# Mutants of a minibinder against sialic acid O-acetyltransferase

The target was sialic acid O-acetyltransferase from Flavobacteriales.

Target sequence: MIEGTKYIIIGGKGTAVNIAEGIWDAQNNHNAKVEFLGFAFDDEDFGDEINGFPILCKTNSLYEKYKKYKDVKFIFQMNNPLKMPEREALIKSYNIPTEKWGNFIHPSAFISKSVNMGFGNVIFVNCAIHSNVSIGNHCTFLAQTTIGHDTVIKNHVFTATHVCIGSSVNMEKNIFLGQKSAVKNNISIAENSLVGLGANLVKDIKESNKIIVGSPASAKSNIK

Starting binder, the first template: MSRRERRLLREIERNPGGLSLESRVVLVSYIFDFDDFSESDVADLTPEETEELSKIYLKLRAQ

Predicted complex (target, then binder):
Amino acid sequence: MIEGTKYIIIGGKGTAVNIAEGIWDAQNNHNAKVEFLGFAFDDEDFGDEINGFPILCKTNSLYEKYKKYKDVKFIFQMNNPLKMPEREALIKSYNIPTEKWGNFIHPSAFISKSVNMGFGNVIFVNCAIHSNVSIGNHCTFLAQTTIGHDTVIKNHVFTATHVCIGSSVNMEKNIFLGQKSAVKNNISIAENSLVGLGANLVKDIKESNKIIVGSPASAKSNIK
Amino acid sequence: MSRRERRLLREIERNPGGLSLESRVVLVSYIFDFDDFSESDVADLTPEETEELSKIYLKLRAQ
């Protein structure tokens, strides 16, 4: 009988380290049946460990080394909001089967029983995900993100801390929501929208590849 | 205001499209309030993209 999930994070900086410590906290302070094994990371300047966790292998060796362990799952955490489509392409390039991408949900998060989600997701400390929410793959919701009922979130959506997504929102893939940003109920947000710190989105974002800032927010120029 | 922000403002005043790598990191970190950025993440920003981000930064900072 397999008891719990063992995680390896592809990454080694910033958010990756924070999530690694969150998995450790879930195990040691919340009695969750999880374990953080270490990082797959290519930057040799980091030596053989980060914050007391081992660097297990290079990213291109990860699947071959760990594919036989059914209780080992991977999470991708190398994040650059300016390069979301490139991040999507890099994840795909590993040719890792979908069953090896795990979900990590911190025990402090509220997840309504009617929520549906794919794989590779992180739902971090004190998030609240309400009824009938649908979440795709490789999304990251950092601490204190809330998602209102009936919202549909596609793949590769990243929220920083304290983001408030309303109800009945449609979010396309490759969206970054900066810290303390907010999304009004009943709007749609196009793919590769990059939302800046504290922006309050009050109407649809119809064009993709835009930087959105301000309160009320408006689309500015895009990053190509 | 930090030493890095003062440098960023001086560089924008001089050439908003031609920022050093360190100043590009400060710039995008402010706009998105996200601290995972490294110099390699911003190395391929064009002068045009950098100038647009500089304008966004100045507007946000002025609020």
């Amino acid at each position: 009988m397999i008891e719990g999930t063992k995680y390896i994070i592809i990454g080694g900086k910033g958010t990756a380290v924070n999530i690694a410590e969150g998995i450790w906290d879930a195990q040691n302070n919340h009695n969750a049946k999880v374990e953080f094994l270490g990082f797959a990371f290519d930057d040799e300047d980091f030596g053989d460990e980060i914050n007391g966790f081992p660097i297990l292998c290079k990213t291109n060796s990860l699947y071959e080394k760990y594919k036989k362990y059914k209780d080992v799952k991977f999470i991708f955490q190398m994040n650059n909001p300016l390069k979301m489509p490139e991040r999507e392409a890099l994840i795909k390039s590993y040719n890792i089967p979908t069953e090896k991408w795990g979900n990590f949900i911190h025990p402090s998060a509220f997840i309504s029983k009617s929520v549906n989600m794919g794989f590779g997701n992180v739902i971090f400390v004190n998030c609240a995900i309400h009824s009938n929410v649908s979440i795709g793959n490789h999304c990251t919701f950092l601490a204190q993100t809330t998602i209102g009922h009936d919202t549909v979130i596609k793949n590769h959506v990243f929220t920083a801390t304290h983001v408030c997504i309303g109800s009945s929102v449609n979010m396309e893939k490759n969206i970054f929501l900066g810290q303390k940003s907010a999304v009004k109920n009943n709007i749609s947000i196009a793919e590769n929208s990059l939302v800046g710190l504290g922006a309050n989105l009050v109407k649809d974002i119809k064009e993709s590849n835009k930087i959105i800032v301000g309160s009320p927010a408006s689309a500015k120029s895009n990053i190509k | 205001m930090s030493r890095r922000e003062r440098r960023l403002l001086r560089e924008i005043e001089r050439n908003p499209g031609g920022l050093s790598l360190e100043s590009r990191v400060v710039l995008v970190s402010y706009i998105f309030d996200f601290d995972d950025f490294s110099e390699s993440d911003v190395a391929d920003l064009t002068p045009e993209e950098t100038e647009e981000l500089s304008k966004i930064y100045l507007k946000l900072r002025a609020q």

All structures and effects on binding were computed rather than measured, and reflect how a structure prediction model judged each interface.

## Aspartate 33 to threonine, phenylalanine 37 to aspartate

In the binder's loop, Asp33 hydrogen-bonded to target Gln179 and touched Leu197, while Phe37 lay against target Asn80, Pro81 and Leu82. The mutations were predicted to weaken the interaction, and the template was kept. The mutant could not be placed reliably on the target, so no contacts explained the loss.

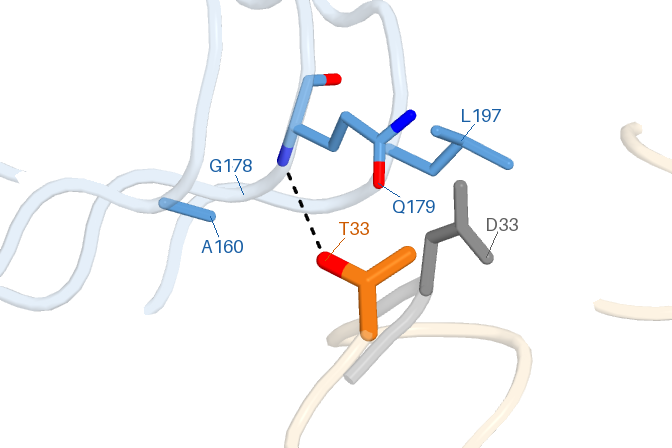
Aspartate 33 to threonine, old side chain gray and new orange, with target Ala160, Gly178, Gln179 and Leu197 in blue. These views use one predicted model apiece and draw its polar contacts as dashes; the text follows the consensus of the predictions, so the two can differ.

## Lysine 59 to glutamate, leucine 60 to methionine

On binder helix 3, Lys59 sat near the like-charged target Lys220, and Leu60 touched target Val213. Predicted affinity was higher than the template's, and the mutant replaced it. Glu59 formed a salt bridge with Lys220, and Met60 kept the Val213 contact. Turning repulsion into attraction probably helped, although neither mutation was tested alone.

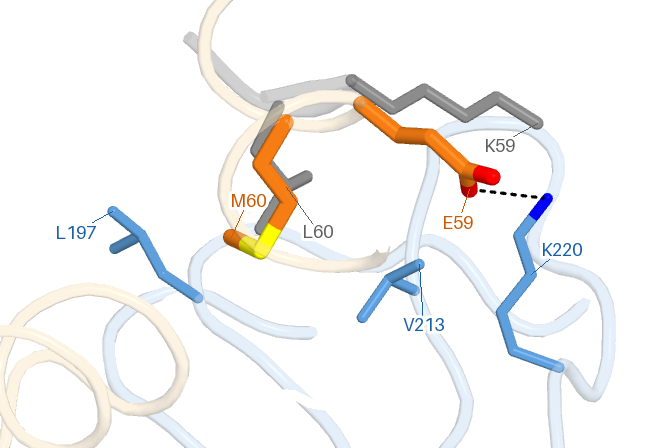
Lysine 59 to glutamate and leucine 60 to methionine, with target Leu197, Val213 and Lys220.

## Tyrosine 30 to phenylalanine, leucine 45 to isoleucine

Tyr30, on binder helix 2, grazed target Leu197, and the loop's Leu45 grazed target Leu82 and Ile223. Mutant and template were predicted to bind about equally, so the template stayed. Both new side chains remained peripheral, which may explain why these conservative changes mattered little.

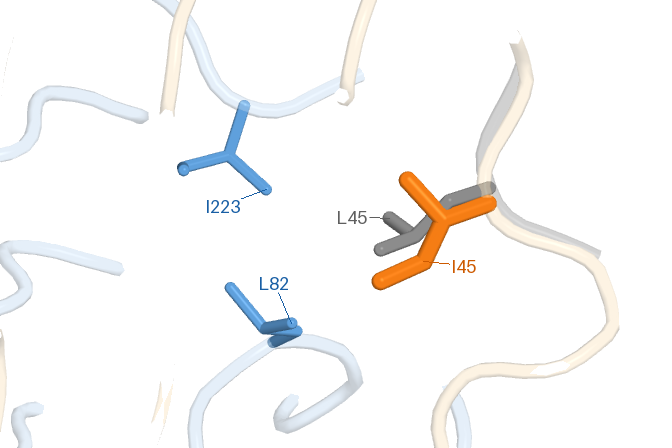
Leucine 45 to isoleucine, with target Leu82 and Ile223.

## Aspartate 36 to arginine, aspartate 41 to tyrosine

Binder loop residue Asp36 touched target Gly14 and hydrogen-bonded to the backbone and side chain of Thr15; Asp41 made a backbone hydrogen bond to target Asn80. The mutant bound worse in the model and was dropped. Tyr41 kept its bond and added one to target Asn79, but Arg36 found no stable partner. Binder Asp35 took over at Thr15, suggesting that this site prefers a carboxylate.

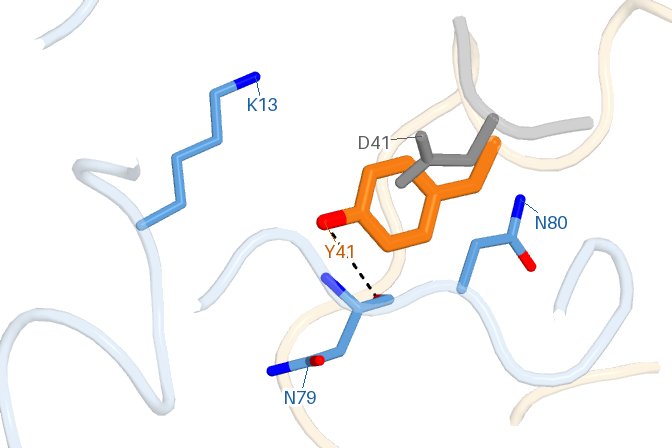
Aspartate 41 to tyrosine, with target Lys13, Asn79 and Asn80.

## Phenylalanine 37 to isoleucine, glutamate 49 to lysine

Binder Phe37 covered target Asn80, Pro81 and Leu82, and Glu49, on helix 3, touched target Ile223. The computed verdict was favorable, making this mutant the template. Ile37 retained only Pro81, while Lys49 added hydrogen bonds to target Ser221 and the Asn222 backbone. Binder Phe32 exchanged Leu82 for Pro81 and gained a backbone hydrogen bond to target Gln179, so the benefit may have been partly indirect.

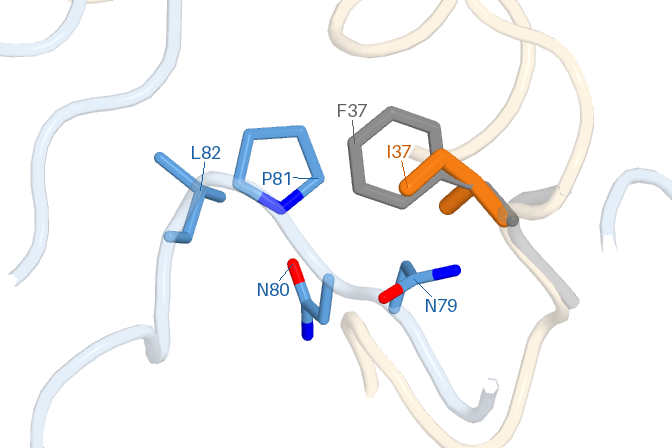
Phenylalanine 37 to isoleucine, with target Asn80, Pro81 and Leu82.

## Phenylalanine 34 to valine, leucine 53 to tyrosine

The binder loop's Phe34 nestled among target Asn79, Pro81, Phe158 and Phe176; Leu53, on helix 3, skimmed target Leu82 and Ile211. Predicted binding deteriorated sharply, and the template stood. Val34 reached only Phe176, and binder Phe32 lost its bond to target Gln179. Tyr53 packed more closely and hydrogen-bonded to the backbone of target Ile223. Valine probably underfilled the pocket.

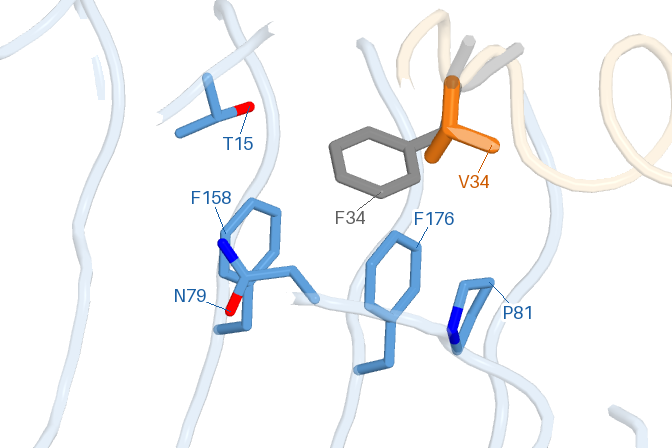
Phenylalanine 34 to valine, with target Asn79, Pro81, Phe158 and Phe176.

## Phenylalanine 34 to isoleucine, leucine 53 to tyrosine

Binder Phe34 again started in its pocket, and Leu53 at the interface's edge. This pair was predicted to weaken the interaction greatly and was discarded. Ile34 reached target Pro81, Phe158 and Phe176 but not Asn79. A branched side chain may substitute poorly for a flat ring, although Tyr53, shared with the previous mutant, could also have caused both losses.

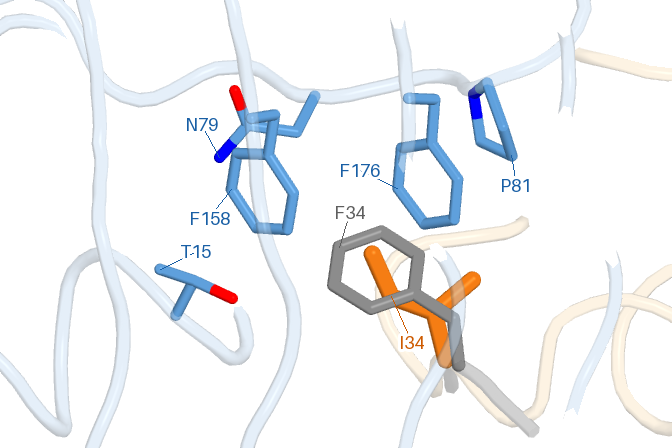
Phenylalanine 34 to isoleucine, with target Asn79, Pro81, Phe158 and Phe176.

## Aspartate 36 to asparagine, leucine 53 to valine

Binder Asp36 hydrogen-bonded to target Thr15, while Leu53 lightly touched target Leu82 and Ile211. Modelled affinity was far lower than that of the template, which was retained. Asn36 rested against target Lys13 and Gly14 without the Thr15 bonds, and Val53 only brushed Ile211. The neutral amide, a weaker hydrogen-bond acceptor than a carboxylate, plausibly contributed.

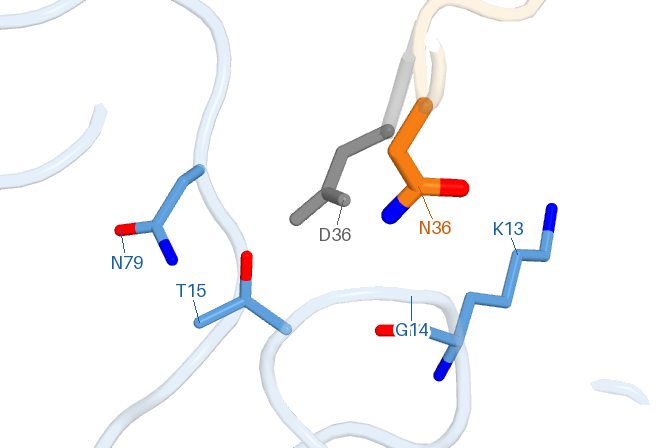
Aspartate 36 to asparagine, with target Lys13, Gly14 and Thr15.

## Tyrosine 30 to leucine, lysine 49 to glutamate

Binder Tyr30 grazed target Leu197; Lys49 hydrogen-bonded to target Ser221 and Asn222 and lay along Ile223 and Lys224. The mutant was predicted to bind tighter than the template and succeeded it. Leu30 stayed peripheral and Glu49 touched only Ile223, but binder Phe32 and Leu53 regained target Leu82 and Ile223, respectively. That packing, or removing a positive charge beside Lys224, may have outweighed the lost bonds.

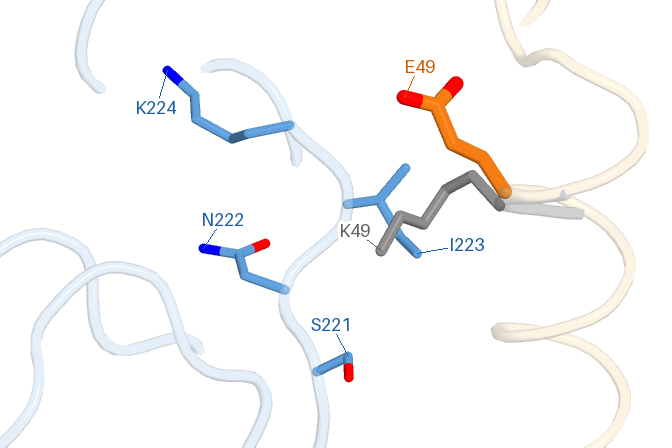
Lysine 49 to glutamate, with target Ser221, Asn222, Ile223 and Lys224.

## Isoleucine 37 to threonine, serine 38 to glutamate

In the binder's loop, Ile37 touched target Pro81, and Ser38 just reached target Lys13. The mutant bound about as well in the model and was not adopted. Glu38 formed a salt bridge with Lys13, but Thr37 made only glancing contacts, and binder Asp41 lost its bond to target Asn80. Gains and losses possibly cancelled.

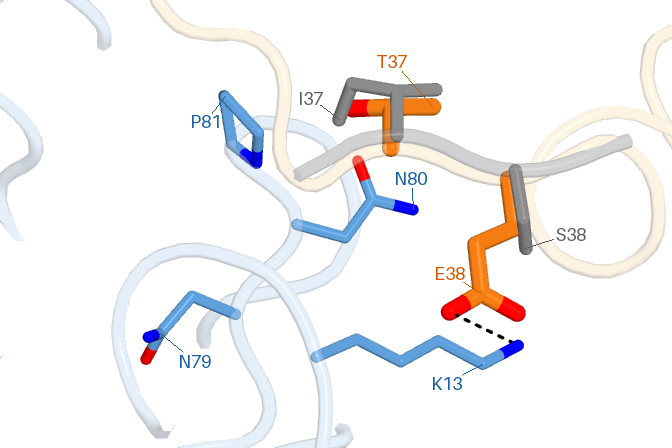
Isoleucine 37 to threonine and serine 38 to glutamate, with target Lys13, Asn80 and Pro81.

## Leucine 45 to glutamine, glutamate 59 to lysine

Binder Leu45 now rested on target Leu82, and Glu59 paired with target Lys220. The predicted effect was unfavorable, leaving the template unchanged. Polar Gln45 scarcely reached Leu82, and Lys59 put a like charge back beside Lys220. Both the lost hydrophobic contact and the repulsion could have contributed.

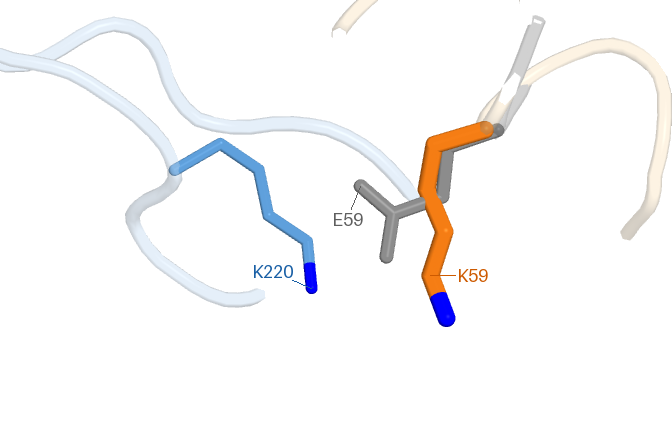
Glutamate 59 to lysine, with target Lys220.

## Phenylalanine 34 to tyrosine, glutamate 59 to aspartate

Binder Phe34 occupied the pocket at target Phe158 and Phe176, and Glu59 bridged to target Lys220. Computed binding declined, so neither mutation was kept. Tyr34 preserved the pocket contacts and added a hydrogen bond to target Thr15, while Asp59 preserved the salt bridge. The contacts did not explain the decline; burying a hydroxyl or shortening the acid may have carried a cost.

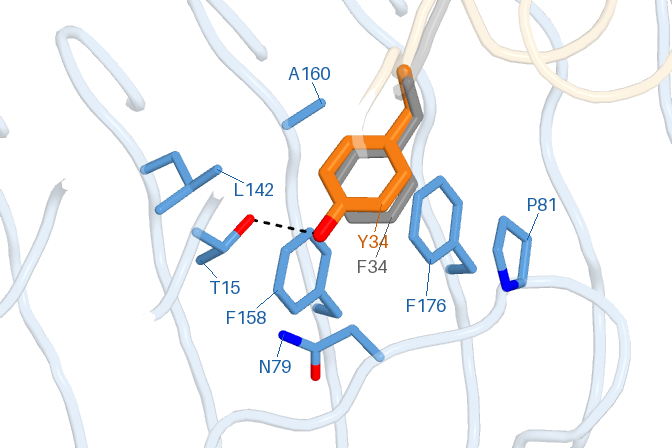
Phenylalanine 34 to tyrosine, with target Thr15, Pro81, Phe158 and Phe176.

## Isoleucine 37 to aspartate, glutamate 49 to phenylalanine

Binder Ile37 and Glu49 touched target Pro81 and Ile223, respectively. The mutations were expected to weaken the interaction severely and were rejected. Phe49 spread over target Leu82, Ile211, Ile223 and Lys224, whereas Asp37 left Pro81 and only grazed target Lys13. Trading a hydrophobic contact for a charge in an already acidic loop may have been costly.

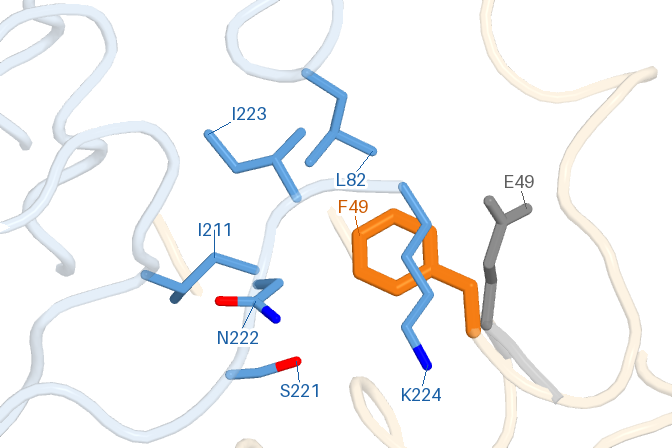
Glutamate 49 to phenylalanine, with target Leu82, Ile211, Ile223 and Lys224.

## Phenylalanine 34 to tryptophan, glutamate 49 to tryptophan

Binder Phe34 sat in its aromatic pocket, and Glu49 against target Ile223. Predicted affinity fell below the template's, and the mutant was set aside. Trp34 lost target Asn79 but added Thr15, Leu142 and Ala160; Trp49 added target Ile211, Asn222 and Lys224. The broader contacts did not account for the result, though the bulky rings may have fitted less comfortably.

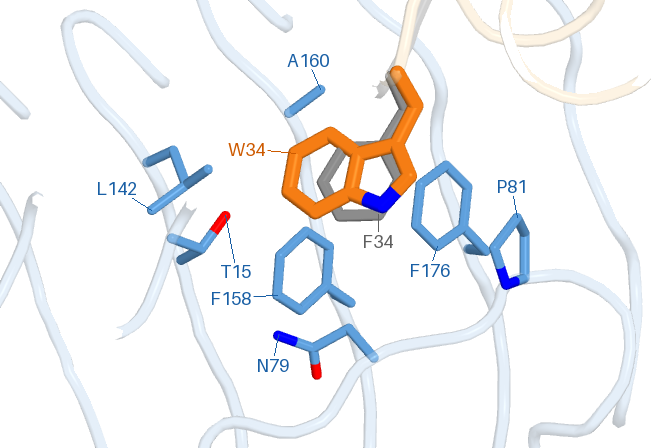
Phenylalanine 34 to tryptophan, with target Leu142, Phe158, Ala160 and Phe176.

## Isoleucine 31 to tyrosine, glutamine 63 to serine

Ile31, on binder helix 2, shared a backbone hydrogen bond with target Leu197, and the terminal Gln63 skimmed target Gly214 and Ser215. The mutant was modelled to bind far more weakly than the template, which remained. Tyr31 kept the bond and reached target Ile211 and Val213, Ser63 made no lasting contact, and binder Phe32 lost target Leu82. The added ring may have disturbed neighboring packing.

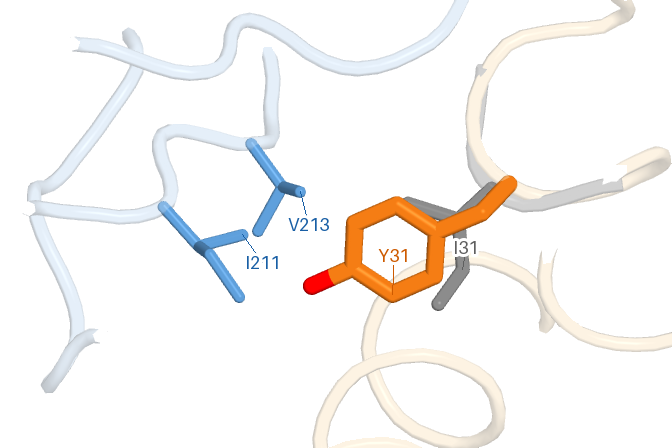
Isoleucine 31 to tyrosine, with target Ile211 and Val213.

## Aspartate 33 to glycine, glutamate 49 to phenylalanine

Binder Asp33 hydrogen-bonded to target Gln179 and touched Leu197, while Glu49 touched target Ile223. The mutant bound better in the prediction and became the template. Gly33 gave up the hydrogen bond, and Phe49 again covered target Leu82, Ile211, Ile223 and Lys224. The ring probably suited this largely hydrophobic patch, and glycine may have eased the turn out of helix 2. Phe49's earlier poor showing therefore pointed to Asp37.

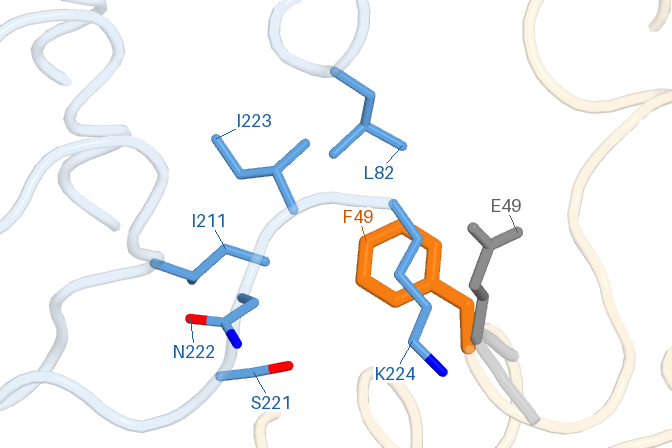
Glutamate 49 to phenylalanine, with target Leu82, Ile211, Ile223 and Lys224.

## Phenylalanine 32 to tyrosine, glutamine 63 to glutamate

Phe32, on binder helix 2, lay among target Pro81, Leu82, Phe176, Leu194, Val195 and Gly196; Gln63 brushed target Gly214 and Ser215. The computed verdict was unfavorable, and the template was kept. Tyr32 gained target Ile211 but lost Leu82 and Phe176, and Glu63 had no consistent partner. The hydroxyl probably suited this nonpolar pocket poorly.

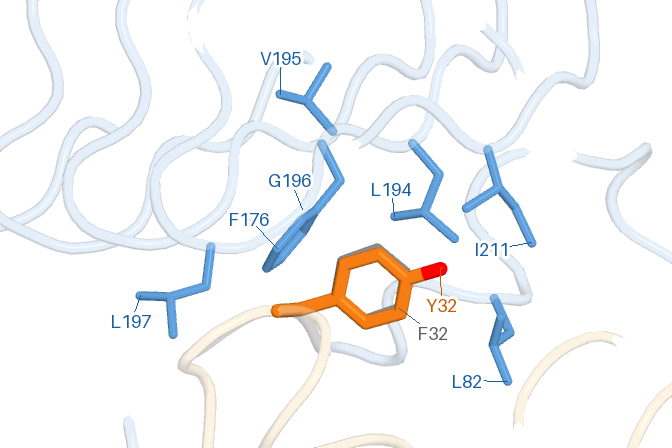
Phenylalanine 32 to tyrosine, with target Leu82, Phe176, Leu194 and Ile211.

## Phenylalanine 32 to histidine, glutamate 59 to glutamine

Binder Phe32 filled the same pocket, and Glu59 paired with target Lys220. Predicted binding deteriorated, and the mutant was not carried forward. The smaller, more polar His32 lost target Leu82, Val195 and Gly196, while neutral Gln59 lost the salt bridge. Either change could explain the decline.

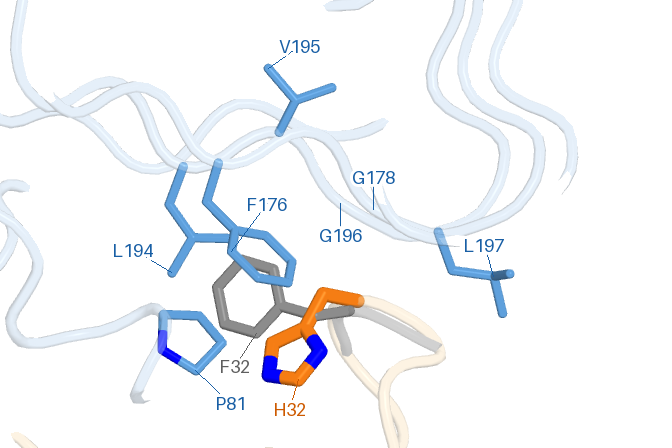
Phenylalanine 32 to histidine, with target Pro81, Phe176, Leu194 and Val195.

## Final design and target preferences

The best design was the mutant combining aspartate 33 to glycine with glutamate 49 to phenylalanine, which inherited Leu30, Ile37, Glu59 and Met60. It was predicted to bind far better than the starting binder, with a confidently modelled interface.

Final sequence: MSRRERRLLREIERNPGGLSLESRVVLVSLIFGFDDISESDVADLTPEFTEELSKIYLEMRAQ

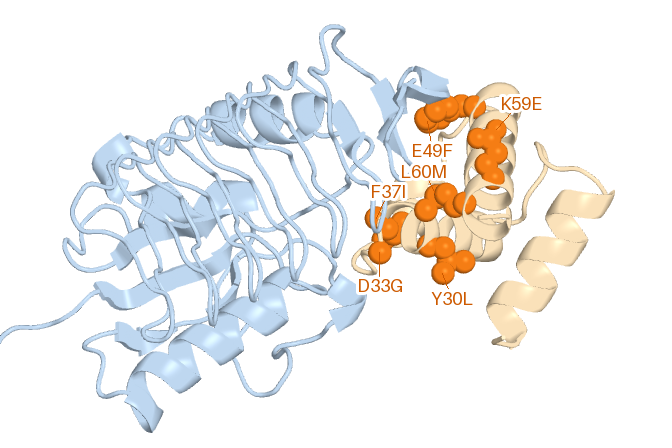
The final complex, target pale blue and binder pale orange, with side chains that differ from the start as orange spheres.

Because mutations came in pairs, preferences at single positions remained inferences. The predictions favored phenylalanine at binder positions 32 and 34, in the pockets around target Pro81 and Phe176, and at 49, over target Leu82, Ile211 and Ile223. They also favored hydrophobic binder Ile37 against target Pro81, the Asp36 carboxylate at target Thr15, and Glu59 opposite target Lys220. Glycine was accommodated at binder position 33.

The predictions disfavored binders with aliphatic, larger or hydroxylated side chains at 34, polar rings at 32, tyrosine at 31, aspartate at 37, or no acid at 36 or 59. Added hydrogen bonds or broader contacts did not reliably improve predicted binding.